Mutating a helical minibinder against a Devosiaceae DUF4376 domain-containing protein

Target sequence: MAEDWSKVAQEVEAALASIGDVSQPNGYPATIRRVVPGTPDPSTPWIPTEPTITYTPVIALQSDKELRDINGTLIGMTKRTVTISGAAGIAPTDDDTILLGEALTFADAADDATHAWEEIQAVRALSPAGIAVLYDLDLAL

Starting binder, 66 residues: SSDDDSEEDRDRRREERLRRWGRLMELLQRLIEEEDDPEEREELMEIFRILAEWFLEAMRRMRERR

Predicted complex (target, then binder):
């Protein structure tokens, strides 16, 4: 049922939040950054409006996995992945960027420019019955 | 940390959180067993595998502290 999956997503969020005390001293704060297109003014629809940038704090667990060729041989590269709960408050996309290590709700232009925003290469939503429980993100190296 | 937040209290909270996570893993196993749609079942198994990797790492780190 849909209620059961929403509760499962909330339990996943709580689990990810709890792992920092065991695995990392400061937890796993992160921020999803999104550029939202402006809505044109109906009185001047030919004039584009400025986009806005939103910042959504999330808990994001990072895993680095060594890549192998088709023969199983290590190729000396790692795949960086990030796990976020479906209940995190945002559905990430590959147009978003992510800041690992810090949870922001706001940044002005100067502050935004100081952060190491990472590109999201791919997003896989794990959504039983259409309700997202996990997002698995692939990051650039 | 302060003296009021003893290591014993922190360990108790960690154990409680891990037990809650363990109950989540048990729930997911039951949901997988009850799911008849093979695509949904595969998706649930993927969720379980991802969370199990993190759960096992958390368990290993908890044992290392003690």
């Amino acid at each position: 049922m849909a209620e059961d999956w929403s509760k499962v997503a909330q339990e996943v969020e709580a689990a990810l939040a709890s792992i920092g005390d065991v695995s990392q001293p400061n937890g796993y704060p992160a921020t999803i950054r999104r550029v939202v297109p402006g809505t044109p003014d109906p009185s001047t629809p030919w004039i584009p409006t400025e986009p806005t940038i939103t910042y959504t704090p999330v808990i994001a667990l990072q895993s680095d996995k060594e890549l192998r060729d088709i023969n199983g041989t290590l190729i000396g590269m790692t795949k960086r992945t990030v796990t976020i709960s479906g209940a995190a408050g945002i559905a990430p996309t590959d147009d978003d960027t992510i800041l690992l290590g810090e949870a922001l709700t706001f940044a002005d232009a100067a502050d935004d420019a100081t952060h190491a925003w990472e590109e999201i290469q791919a997003v896989r939503a794990l959504s039983p019955a259409g309700i997202a429980v996990l997002y698995d993100l692939d990051l650039a190296l | 940390s302060s003296d009021d937040d003893s290591e014993e209290d922190r360990d108790r909270r960690r154990e409680e959180r891990l037990r809650r996570w363990g109950r989540l893993m048990e729930l997911l196993q039951r949901l997988i067993e009850e799911e008849d749609d093979p695509e949904e079942r595969e998706e649930l198994m993927e969720i379980f595998r991802i969370l199990a990797e993190w759960f096992l790492e958390a368990m290993r780190r908890m044992r290392e502290r003690r």

The site on the target combined a helical face (W5, E11, V12, A15, I19), neighbouring strands (L61, T83, R124, L126, L134) and a loop at S127 to A129. The binder laid two helices across it. All structures and binding effects here were computed, not observed. Each candidate carried binder mutations made on the current lead, initially the starting design.

The first candidate combined L24N and R61N. L24 sat against target E11 and V12, while R61 grazed target V22. The prediction put it far behind the starting design, with no reliable binding pose. Placing a polar amide against valine was a plausible cause.

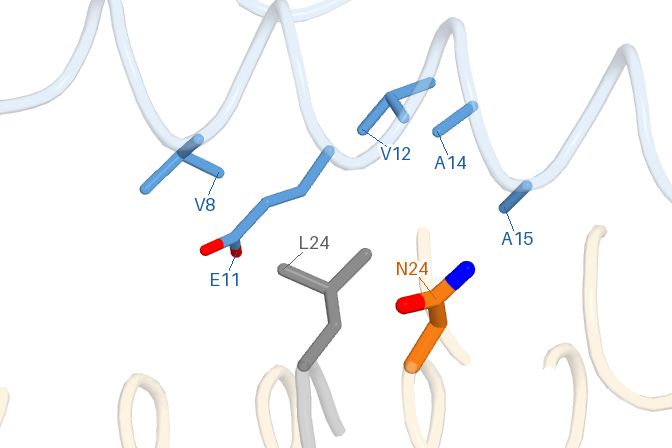
L24N near target E11, V12 and A15, with the old side chain gray, the new one orange and target residues blue. Dashes in these pictures mark polar contacts in a single prediction; the text counts only contacts that most of the models share.

Next came R10L, R20L, L27K and E40D. R10 had no lasting contact, R20 paired with target E11, L27 brushed target V8, and E40 held target P128 and A129. Carrying these, the binder was predicted to bind much better and became the current lead. L20 covered target A14 and A15, K27 formed salt bridges with target E3 and E11, D40 kept the loop contacts, and L10 stayed free. Covering the alanines while moving the charge pairing to K27 may have helped, though no mutation was isolated.

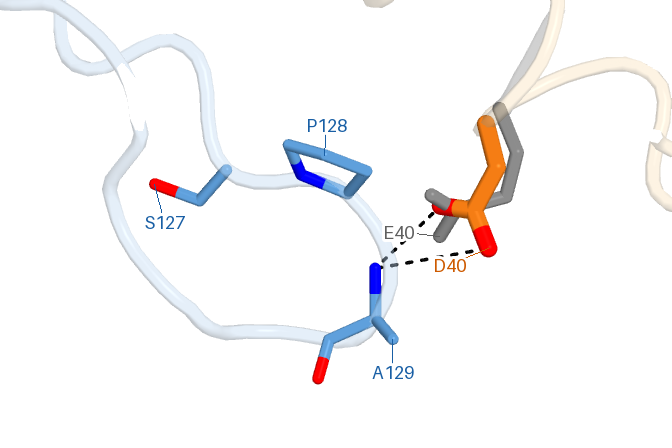
E40D beside target S127, P128 and A129.

W21L and E43T changed a tryptophan lying on target A15, L16 and I19 and a glutamate on target L126 and S127. The variant was expected to lose much of the lead's affinity. L21 kept only target I19 and T43 only target L126. Their lost hydrogen bonds and the missing indole surface probably contributed.

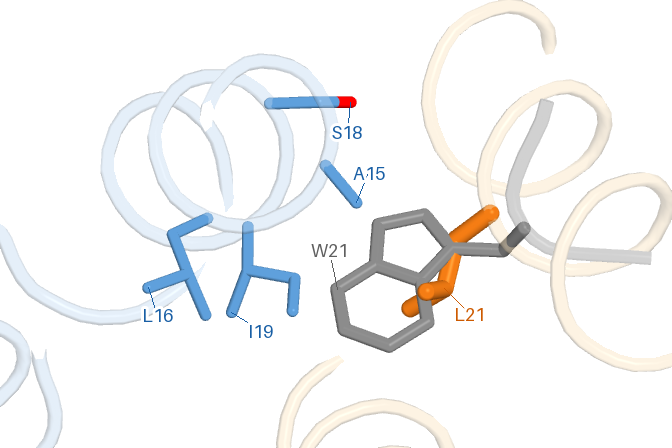
W21L beside target A15, L16, S18 and I19.

R17H, E43W, I47W and I50T came together. R17 touched target S18, E43 target S127, and the isoleucines the hydrophobic patch around target L134. By the model's reckoning, this was a far weaker binder, without a dependable pose. The tryptophans may have been too bulky for that surface.

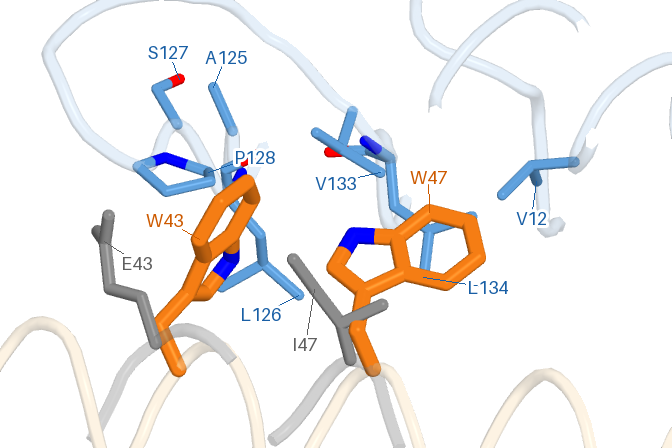
I47W and E43W, overlaid on the earlier pose, near target L126, P128 and L134.

W54H alone replaced a large ring spanning target I19, L61, Q62, S63 and T83. Binding was predicted to improve, and this became the current lead. H54 retained target L61 and the hydrogen bond to target T83, while binder R17 reached target I19. Perhaps the smaller ring let the helices settle better, although the contacts did not clearly explain the gain.

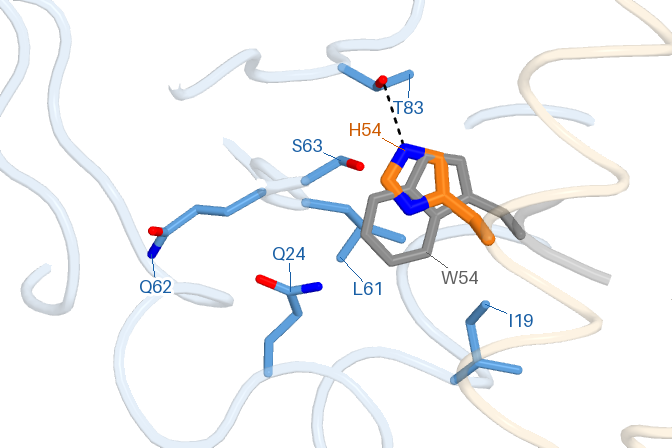
W54H among target I19, L61 and T83.

L28F, E34T, E35G and E43K followed. L28 and E35 skimmed target V8 and W5 respectively, E34 was free, and E43 held target L126 and S127. Predicted affinity was about unchanged, so the lead stayed. F28 met target V8 and V12, and K43 kept the hydrogen bond to the target S127 backbone, suggesting that either charge could fit there.

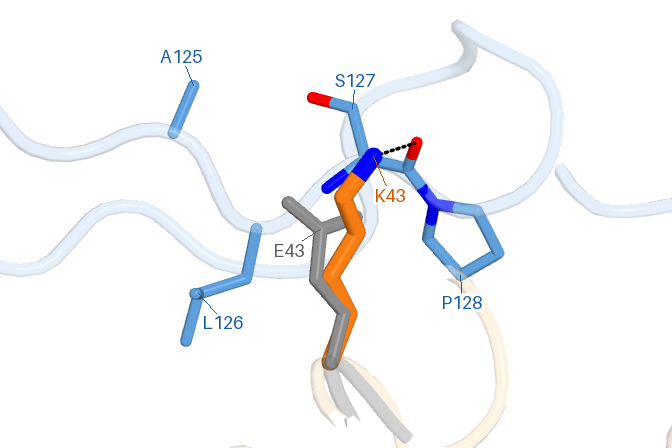
E43K beside target L126 and S127.

Another candidate combined L20I, L24F, E43K and R61K. The leucines covered target E11, V12, A14 and A15, E43 held target S127, and R61 grazed target V22. It came out far behind the lead in the prediction. F24 added target A15 and K61 bonded to target S23, but I20 lost both alanines. Branching at 20 or bulk at 24 possibly disturbed the fit between helices.

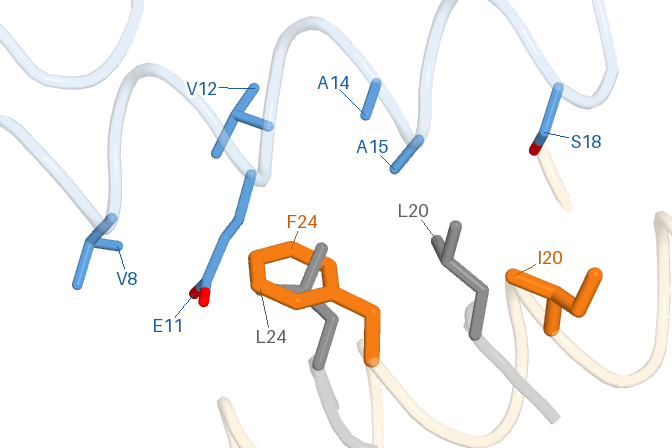
L24F and L20I facing target E11, V12, A14 and A15.

D40G, E46I, H54A and R61Y altered residues touching target P128, R124, T83 and V22, respectively. With these, modelled binding was impaired. Y61 gained packing around target S23, but the hydrogen bonds to target A129 and T83 and the salt bridge to target R124 disappeared, which probably outweighed it.

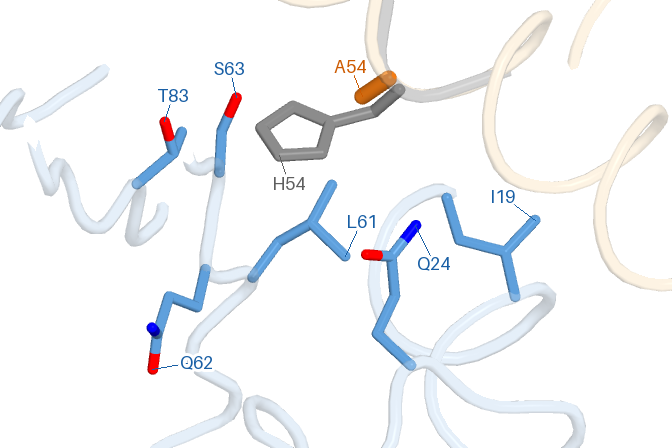
H54A near target L61 and T83.

L20M, L24M, E43H and L51N changed three leucines on the target helix, including L51 against target V12, plus the contact with target S127. The variant was expected to lose affinity heavily and had no trustworthy pose. Burying asparagine at 51 was one suspect among the four.

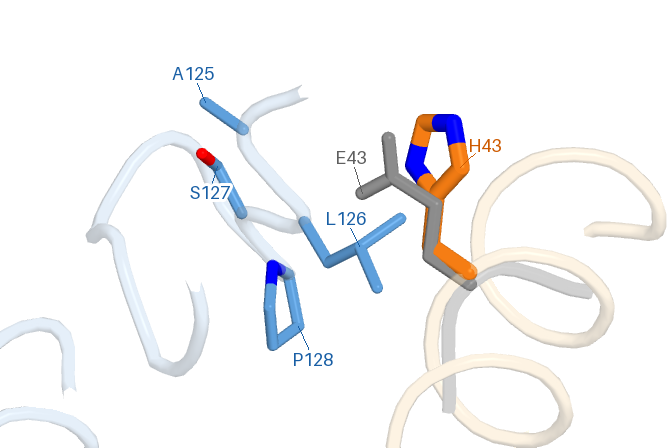
E43H, overlaid on the earlier pose, near target L126 and S127.

K27L, L31D, E46Y and I47E replaced the partners of target E11, W5, R124 and L134, respectively. The model judged this a much weaker binder and could not place it reliably. Removing salt bridges while putting carboxylates against hydrophobic surfaces was likely costly.

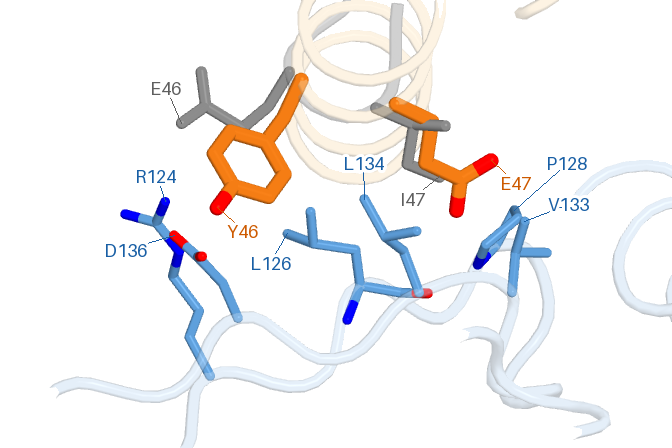
I47E and E46Y, overlaid on the earlier pose, near target R124, L126 and L134.

L20M, D40V, L44Y and H54S affected contacts with target A15, A129, W5 and T83, respectively. Binding was predicted to be severely compromised, and no convincing pose emerged. Valine's side chain cannot hydrogen bond, tyrosine might have crowded target W5, and serine has little reach, but their effects could not be separated.

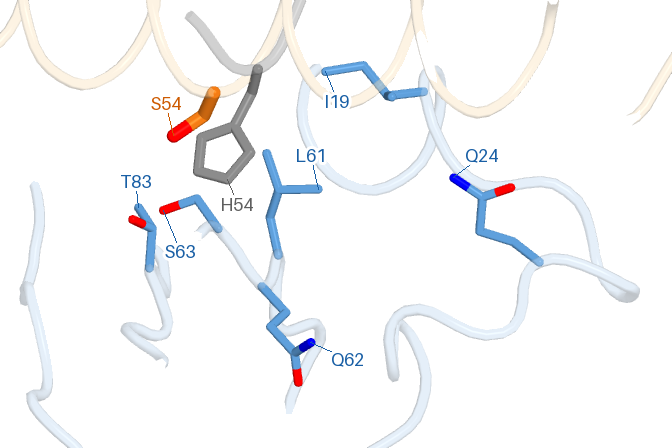
H54S near target L61 and T83.

Then came L20M, E34M, E43A and R49E. L20 covered the target alanines, E34 was free, E43 bonded to target S127, and R49 lay near the like charges of target K65 and R124. Computed affinity was roughly maintained, and the lead stayed. M20 kept the alanines and added target S18, while the other three made little contact. Apparently methionine was tolerable at 20 and the hydrogen bond at 43 dispensable, at least in this combination.

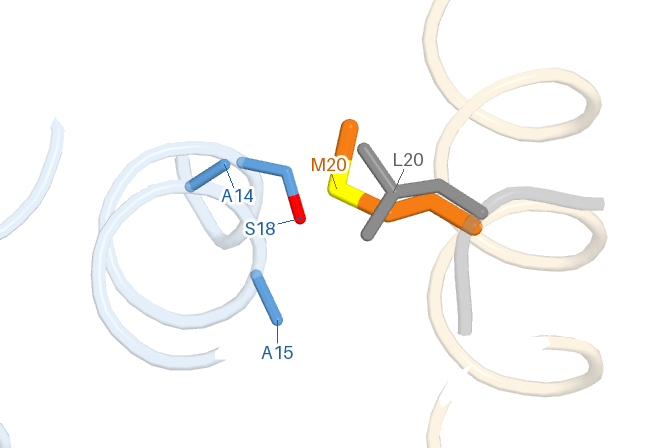
L20M facing target A14, A15 and S18.

L24E and L51W replaced both leucines resting on target V12. The pair was predicted to fall far behind the lead, with no settled pose. A charge and a bulky ring probably suited this hydrophobic spot poorly.

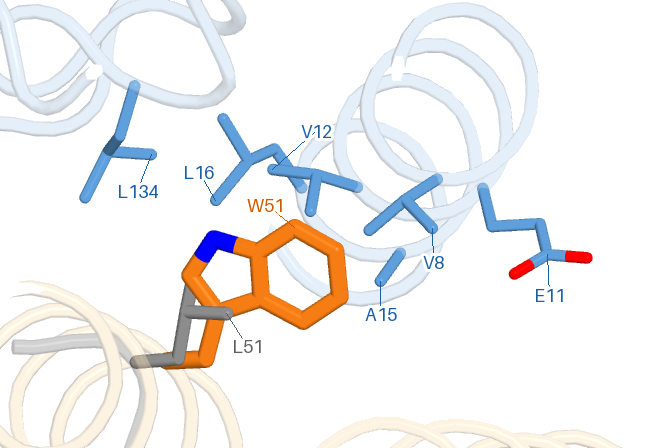
L51W, overlaid on the earlier pose, near target V12, L16 and L134.

L24V alone shortened the residue against target E11 and V12. Carrying it, the binder had weaker predicted binding. V24 touched target E11 and A15, while binder L20 lost its packing on target A15 and binder W21 its hydrogen bond there. Leucine's longer shape seemed to seat this helix better.

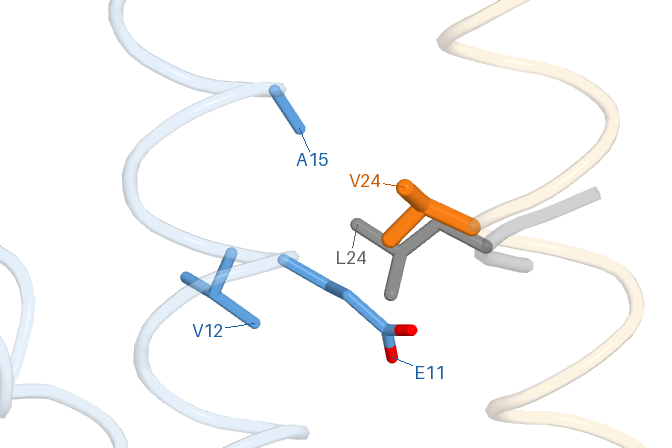
L24V facing target E11, V12 and A15.

R17A and E43D trimmed an arginine on target S18 and I19 and a glutamate on target L126 and S127. The variant was expected to gain affinity and became the current lead. A17 still touched target S18, and D43 kept the glutamate's contacts. Binder L10 and R14 now reached target V22, and binder W21 met target L16, so the shorter side chains may have allowed a closer approach.

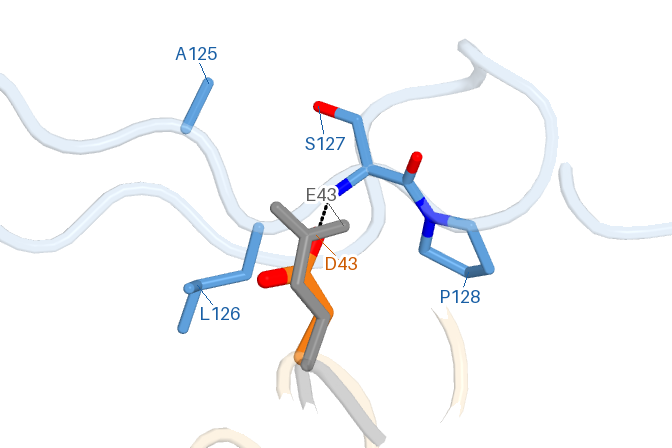
E43D beside target L126 and S127.

D43Y and E46Y replaced the acids flanking target L126, of which E46 paired with target R124. By the model's reckoning, this was a far weaker binder with no credible pose. Crowding by two rings, along with the lost charge pair, could have been responsible.

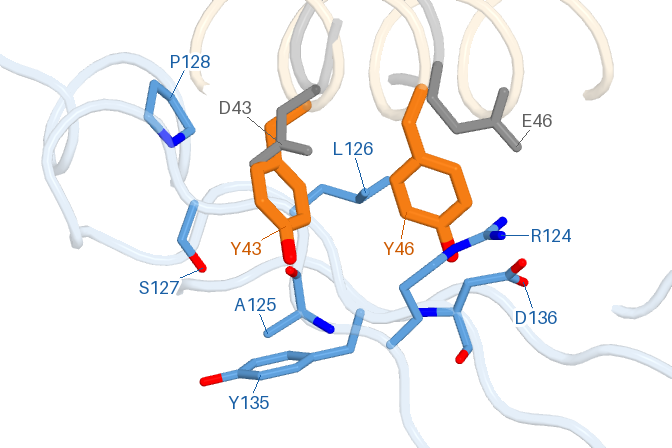
D43Y and E46Y, overlaid on the earlier pose, near target R124, L126 and S127.

L10M and L51F changed leucines on target V22 and V12, respectively. Binding was predicted to suffer greatly. F51 added target L16 and L134, but M10 nearly left target V22, and binder W21 lost its hydrogen bond to target S18. The ring may have wedged the surfaces apart.

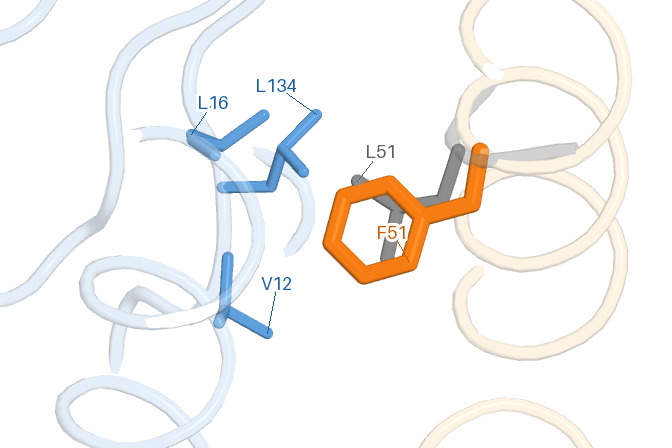
L51F among target V12, L16 and L134.

L24V was also paired with L44F, changing leucines on target V12 and W5. Computed affinity worsened sharply. Both new residues kept those partners, adding target E11 and P128 respectively, but binder D43 lost its hydrogen bond to target S127. Valine had already been unfavorable alone, and phenylalanine possibly disturbed the fit at the loop.

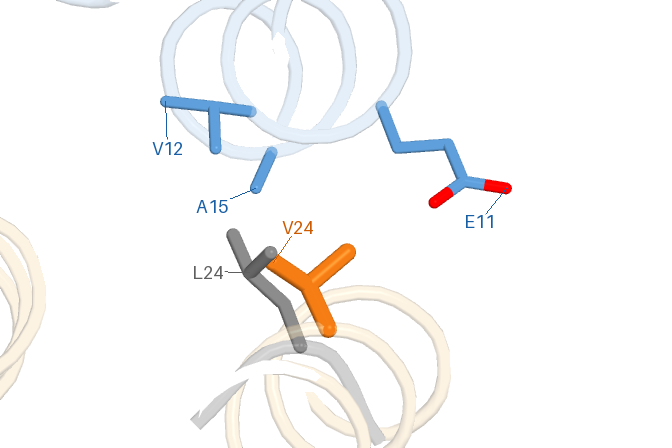
L24V near target E11, V12 and A15.

The best design overall carried R10L, R17A, R20L, L27K, E40D, E43D and W54H. It had a confidently modelled interface and was predicted to bind far better than the start.

Its sequence: SSDDDSEEDLDRRREEALRLWGRLMEKLQRLIEEEDDPEDREDLMEIFRILAEHFLEAMRRMRERR

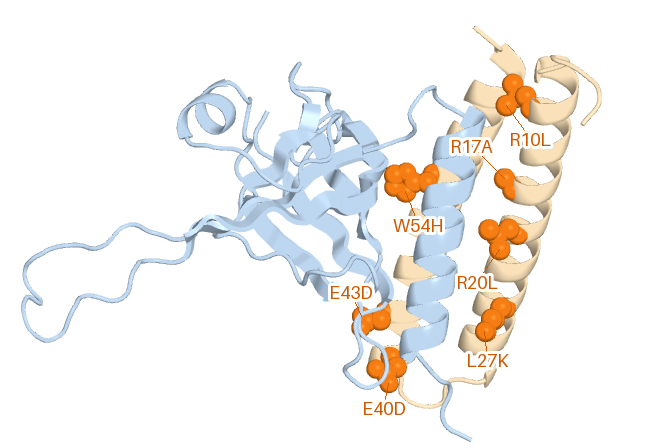
The whole final complex, with the target pale blue, the binder pale orange and side chains that differ from the start as orange spheres.

The predictions favored a hydrophobic centre of closely matched size: binder W21 on target A15, L16 and I19, leucines at 24 and 51 on target V12, L31 and L44 on target W5, and I47 and I50 around target L134. Leucine or methionine at binder position 20 suited the target alanines. Around that centre, the favored binder paired K27 with target E3 and E11, E46 with target R124, and D40 with the target loop. Histidine was preferred to tryptophan at 54, beside target T83, and short residues at 17 and 43 helped as a pair.

The changes to avoid were polar residues in the centre, valine at 24, and aromatic rings at 24, 44, 47 or 51, even where they added contacts. Only W54H and L24V were tested alone, so the other preferences remained inferences from combined mutations.